# Designing a minibinder against a bacterial four-helix bundle protein

The binder covers a mostly helical face of its target, a bacterial four-helix bundle protein. Leucine, isoleucine and alanine side chains make part of this surface greasy, with polar and charged groups among and around them.

Target sequence: MDLVEMVYRLTEELPASERWGLTSQMRKAAVSVPSNIAEGYGRKATGEYRHHLSIGRASLLELETQVILSQRLGYFRQGEVDAVLNQVQDISKMLSSLVSKLR

Starting binder, a three-helix design of 72 residues: EEYIRDVLYLTQKARDAFDRYKELREKDDDDDDDDEEEEALDLYFSYMREAFKILAKNDPELGQDAAAIISA

A model of the two together, with the target as the first chain:
């Protein structure tokens, strides 16, 4: 849950005009990561597990892209973004390892 | 520059497609929308791949890793 909590805190810095756009999208992407990992784990077929992991990986990259580009637009202070990106990178490495094991 | 807005717009379209995928998936039914569910998910990945292609042209460090993961 650290990623989701970090993203909710980070998106509080977004302007109110983005509340229904970028804020909503980033929070949805952050929630999608653990949700798909958990859902894939509950599936017994390896193909479905790999499928949900790939969705989780895509959601993670969606979030990372939104964070970095929003920072470039001036929405975030750099220090707060670093913590989120470090967590994203750690999760990305974990997901890549899991997917390679499932082949 | 404009590529930032283009990429963010495409990720918004991808999230919209994913929301439709989730909606179809949550319908707790065995109706005839299984093809529509998969098409919505395919659209999500198509938008994400397009967004990351633009990103890779403009920020190779971030976009290169993203494109490789999405294409897998």
């Amino acid at each position: 849950m650290d990623l989701v909590e970090m993203v909710y805190r980070l998106t509080e810095e977004l302007p109110a005009s983005e509340r229904w756009g970028l804020t909503s999208q980033m929070r949805k992407a952050a929630v999608s990561v653990p949700s798909n990992i958990a859902e894939g784990y509950g599936r017994k077929a390896t193909g479905e597990y790999r499928h949900h992991l790939s969705i989780g990986r895509a959601s993670l990259l969606e979030l990372e892209t939104q964070v970095i580009l929003s920072q470039r637009l001036g929405y975030f202070r750099q220090g707060e973004v670093d913590a989120v990106l470090n967590q994203v990178q750690d999760i990305s490495k974990m997901l890549s390892s899991l997917v390679s094991k499932l082949r | 520059e404009e590529y930032i807005r283009d990429v963010l717009y495409l990720t918004q379209k991808a999230r919209d497609a994913f929301d439709r995928y989730k909606e179809l998936r949550e319908k707790d039914d065995d109706d005839d929308d299984d093809d529509e569910e998969e098409e919505a998910l395919d659209l999500y990945f198509s938008y994400m791949r397009e967004a990351f292609k633009i990103l890779a042209k403009n920020d190779p460090e971030l976009g290169q890793d993203a494109a490789a993961i999405i294409s897998a």

Nothing here has been made or assayed; all structures and binding effects are computed. Each variant is built on the best design so far, the current lead, and compared with it. Target residues are labelled as such, and all others belong to the binder.

## D30G

Asp30 sits in a loop, with no lasting target contact. The variant scores level with the starting design, which remains the current lead. Gly30 makes no contact either, which probably explains the indifference.

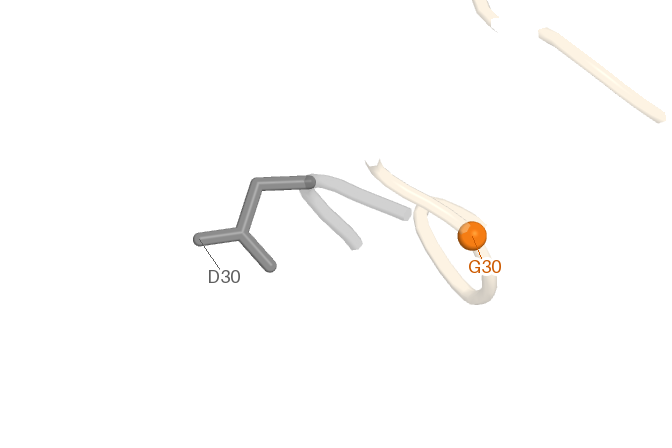
D30G, with the old binder overlaid on the new pose, shows the old side chain in gray and the new in orange, with no target residue (blue in close-ups) near enough to draw. Each close-up shows one of several predicted models, with close polar atoms joined by dashes; some don't hold up in repeat predictions, and the text doesn't count them.

## I4W + F52H + A72Q

Ile4, in helix 1, rests on target Leu69, Arg72 and Leu73. Phe52, in helix 2, covers target Leu61 and Thr65, while terminal Ala72 grazes target Arg57. The variant scores far below the current lead and has no reliable pose. Tryptophan may crowd its site, and histidine may be too polar for its own, but the effects cannot be separated.

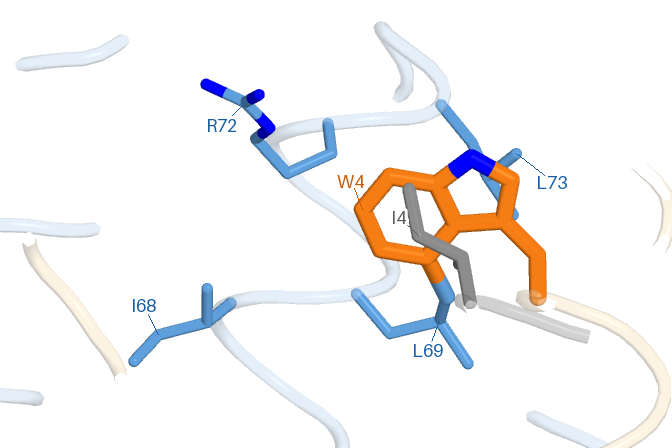
I4W with target Ile68, Leu69, Arg72 and Leu73.

## F45A

Phe45, in helix 2, lies against target Ile55 and Ala58. This replacement alone gives what is expected to be a much weaker binder, with no dependable placement. A methyl group presumably cannot cover the hydrophobic patch that the ring did.

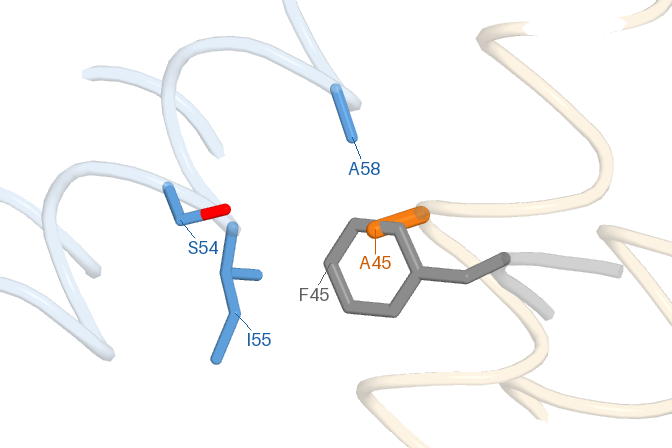
F45A with target Ser54, Ile55 and Ala58.

## Y21K + Y44F + L55Y

Tyr21 brushes target His52 and Ile55, and Leu55 brushes target Thr65 and Leu69. Tyr44, in helix 2, contacts target Ala58 and hydrogen-bonds to target Glu62 and the backbone of target Ser59. In silico, the variant underperforms badly, leaving its pose uncertain. Phenylalanine lacks the hydroxyl for those bonds, one possible cause.

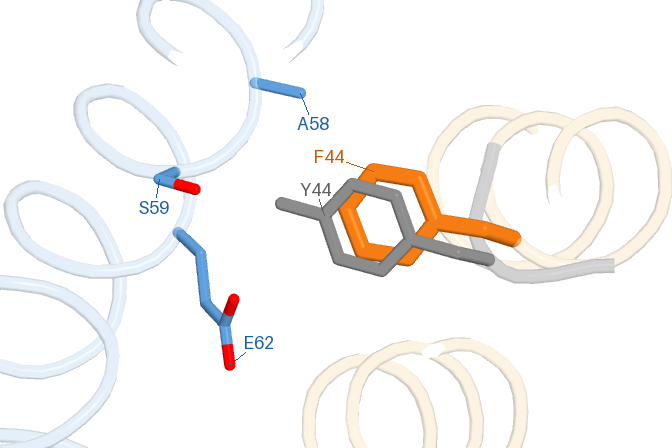
Y44F with target Ala58, Ser59 and Glu62.

## Y21D + F45M + L55F

Tyr21 and Leu55 touch the target only lightly, whereas Phe45 covers target Ile55 and Ala58. The variant scores below the current lead. Asp21 makes no steady contact, and Met45 retains only target Ala58. Phe55 settles onto target Thr65 and Leu69, a gain that perhaps fails to offset the thinner packing on target Ile55.

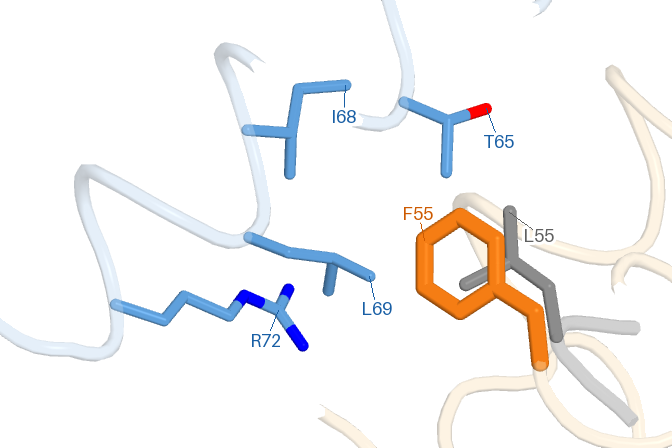
L55F with target Thr65, Ile68, Leu69 and Arg72.

## L8Y + F52I + I69D

Leu8, in helix 1, meets target Gln66 and Leu69, and Phe52 meets target Leu61 and Thr65. Ile69, in helix 3, leans on target Arg57 and Leu61. A far weaker binder is expected, and no trustworthy pose emerges. Placing a carboxylate against leucine could be costly, though all the replacements disturb existing packing.

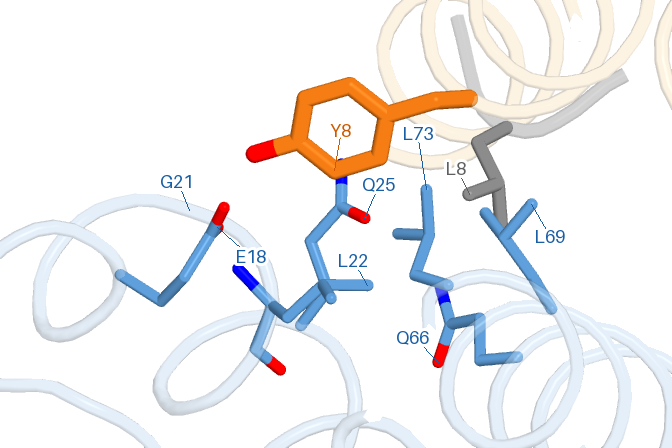
L8Y with target residues including Leu22, Gln25, Gln66 and Leu69.

## F18Y + D65R + A67L

Phe18, in helix 1, touches target Ile55; Asp65 and Ala67, in helix 3, have no stable partners. The variant outperforms the current lead by a wide margin in silico and takes its place.

Tyr18 keeps target Ile55, adds target Ser32 and hydrogen-bonds to target Asn36. Arg65 forms a salt bridge with target Glu64, while Leu67 stays off the interface. Elsewhere, Lys22 pairs with target Glu39 and Leu8 reaches target Leu22, although Phe52 loses target Thr65. The added hydroxyl and the charge reversal both plausibly help, but neither is tested alone.

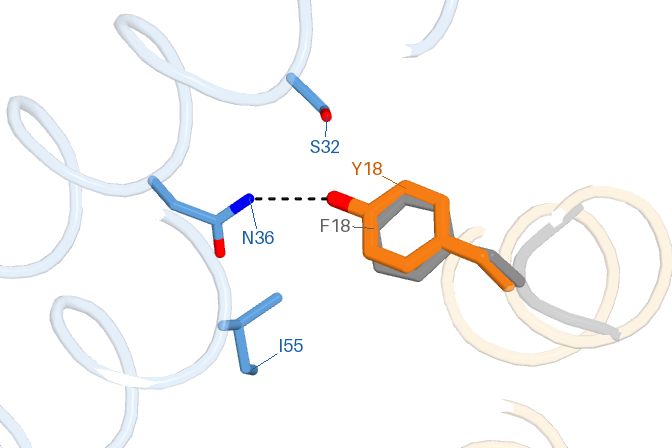
F18Y with target Ser32, Asn36 and Ile55.

## V7M + L8S + R15Y

Val7 contacts target Leu69, and Leu8 contacts target Leu22, Gln66 and Leu69. Arg15, also in helix 1, lies across target Lys28 and Ala29, hydrogen-bonds to target Ser32 and salt-bridges target Glu62. The result scores well below the current lead.

The binder shifts. Met7 only skims target Thr65, Ser8 bonds to target Gln25, and Tyr15 exchanges the salt bridge for a hydrogen bond. Tyr3 and Thr11 lose their bonds to target Arg72 and Gln66, respectively. Giving up both hydrophobic cover and a charge pair likely loosens helix 1.

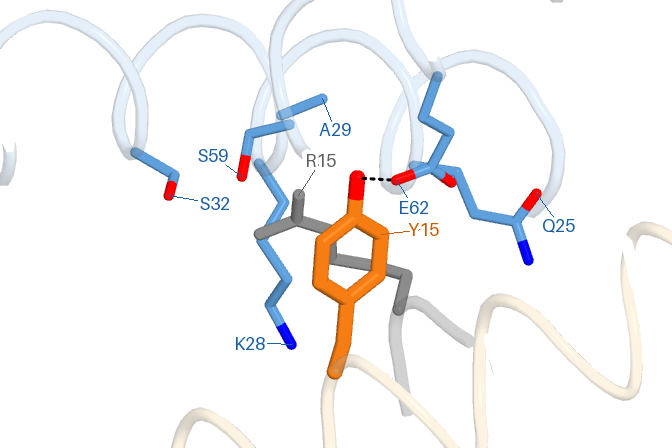
R15Y with target residues including Lys28, Ala29, Ser32 and Glu62.

## L8M + Y44L + I69F

Leu8 sits among target Leu22, Gln66 and Leu69. Tyr44 bonds to target Glu62 and the nearby backbone, and Ile69 rests on target Arg57 and Leu61. This combination is expected to bind far more weakly, and its placement is unresolved. Position 44 again loses its hydroxyl, although altered shapes at 8 and 69 may also matter.

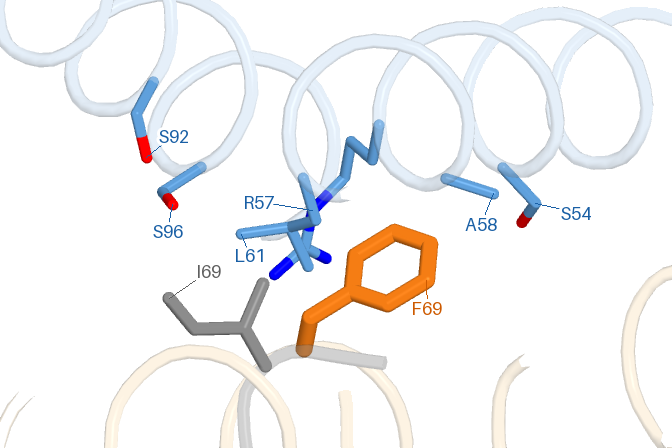
I69F with target residues including Arg57, Ala58 and Leu61.

## T11S + F45V + F52D

Thr11 touches and hydrogen-bonds to target Gln66. Phe45 covers target Ile55 and Ala58, and Phe52 covers target Leu61. The variant underperforms severely in silico. Ser11 preserves the hydrogen bond, but Val45 and Asp52 both lose touch with the target, suggesting that the missing rings are the larger problem.

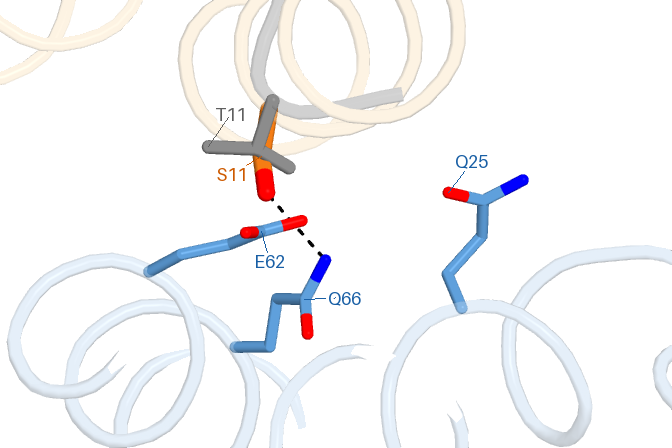
T11S with target Gln25, Glu62 and Gln66.

## A66Q

Ala66, in helix 3, scarcely reaches target Leu61. The variant scores above the current lead and succeeds it. Gln66 hydrogen-bonds to target Glu64 and Thr65, while Phe52 regains target Thr65 and Ile70 packs against target Leu61. The gain belongs to this single replacement, probably because its amide reaches polar partners that alanine cannot engage.

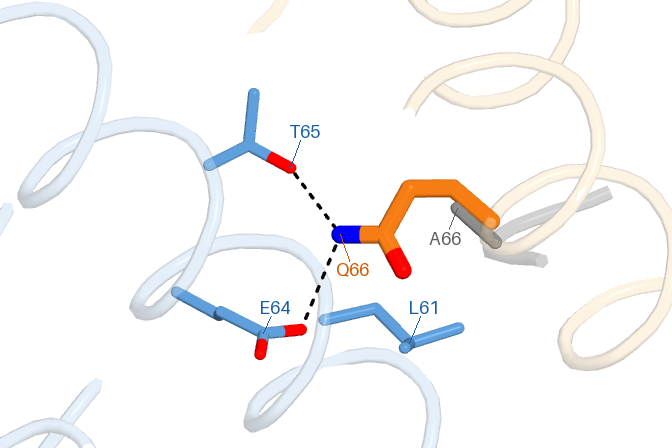
A66Q with target Leu61, Glu64 and Thr65.

## Y3A + F52V + Q66N

Tyr3 hydrogen-bonds to target Arg72, Phe52 lies on target Leu61 and Thr65, and Gln66 bonds to target Glu64 and Thr65. Binding is expected to be much weaker. Ala3 loses its partner, Val52 hardly reaches target Leu61, and Asn66 rests on that leucine without the former bonds. Each side chain is shorter, so lost reach is a plausible explanation.

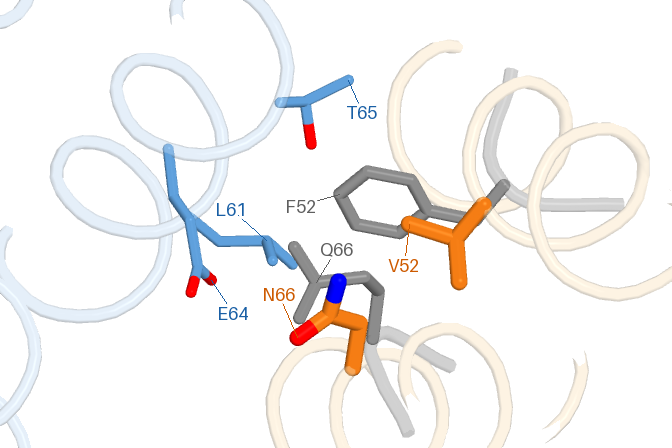
Q66N and F52V with target Leu61, Glu64 and Thr65.

## L8F

Leu8 nestles against target Leu22, Gln66 and Leu69. The variant scores about even with the current lead and is not kept. Phe8 has the same neighbours, so the site seems to accept a larger hydrophobic group without rewarding it.

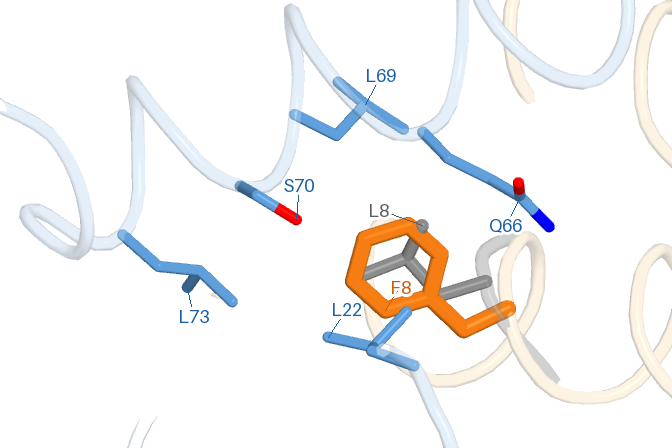
L8F with target Leu22, Gln66, Leu69, Ser70 and Leu73.

## Q12S + M48L + I70L

Gln12 contacts target Gln25, Met48 in helix 2 contacts target Glu62, and Ile70 in helix 3 contacts target Ala58 and Leu61. The variant outperforms in silico and becomes the current lead. Ser12 draws back from target Gln25, Leu48 adds target Ala58, and Leu70 keeps the same partners. Tyr44 gains a hydrogen bond to target Ser59, while Arg15 loses its bond to target Ser32. A snugger fit around target Ala58 may be responsible, though no replacement can be credited individually.

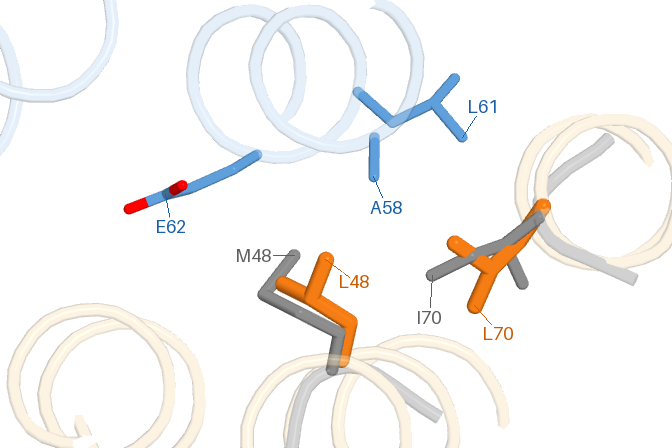
I70L and M48L with target Ala58, Leu61 and Glu62.

## D32E + K53E + N58H

None of these helix 2 residues engages the target steadily. The variant scores much the same, so the current lead stands. The new side chains also stay clear, which likely explains why even a charge reversal matters little.

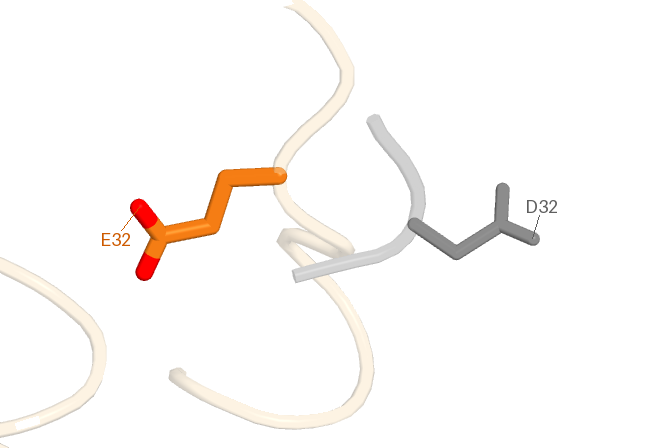
D32E, with the old binder overlaid on the new pose and no target residue close enough to show.

## K27E + Q66R + A68K

Lys27 and Ala68 lack steady target contacts, while Gln66 bonds to target Glu64 and Thr65. The variant falls far below the current lead in silico. Glu27 and Lys68 remain out of contact, and Arg66 salt-bridges target Glu64 while still bonding to target Thr65. These contacts do not account for the drop.

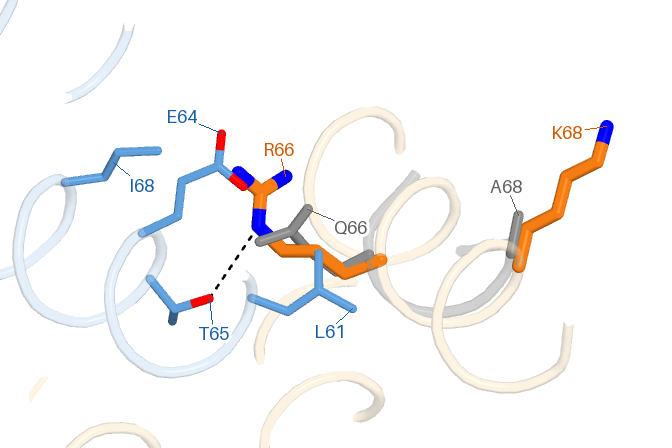
Q66R and A68K with target Leu61, Glu64, Thr65 and Ile68.

## The final design

The best design carries Q12S + F18Y + M48L + D65R + A66Q + A67L + I70L. It is expected to be a far stronger binder than the start, and its interface is predicted with confidence.

Final sequence: EEYIRDVLYLTSKARDAYDRYKELREKDDDDDDDDEEEEALDLYFSYLREAFKILAKNDPELGQRQLAILSA

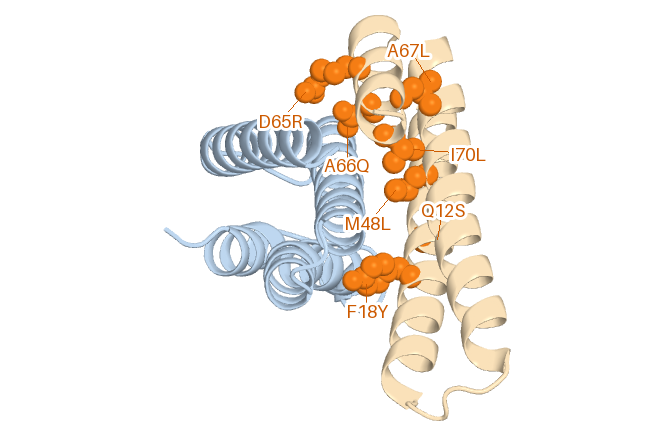
The final complex, with the target in pale blue, the binder in pale orange and side chains that differ from the start as orange spheres.

## What this target wants

The predictions favor hydrophobic cover over target Ile55, Ala58 and Leu61, supplied by Phe45, Leu48, Phe52, Ile69 and Leu70. The case for Phe45 is the most direct; the others change only in combinations. Ile4, Val7 and Leu8 cover the patch around target Leu69, with phenylalanine tolerated at position 8.

Around these patches, the models favor polar groups with enough reach: Gln66 for target Glu64 and Thr65, Tyr18 for target Asn36, and Tyr44 for target Ser59 and Glu62. Tyr3 and Thr11 add hydrogen bonds along helix 1. Arg15, Lys22 and Arg65 pair with target Glu62, Glu39 and Glu64, respectively.

The predictions argue against shrinking the rings at 45 and 52, placing charges on the hydrophobic patches or removing the hydroxyl at 44. An extra salt bridge alone does not guarantee a better predicted binder.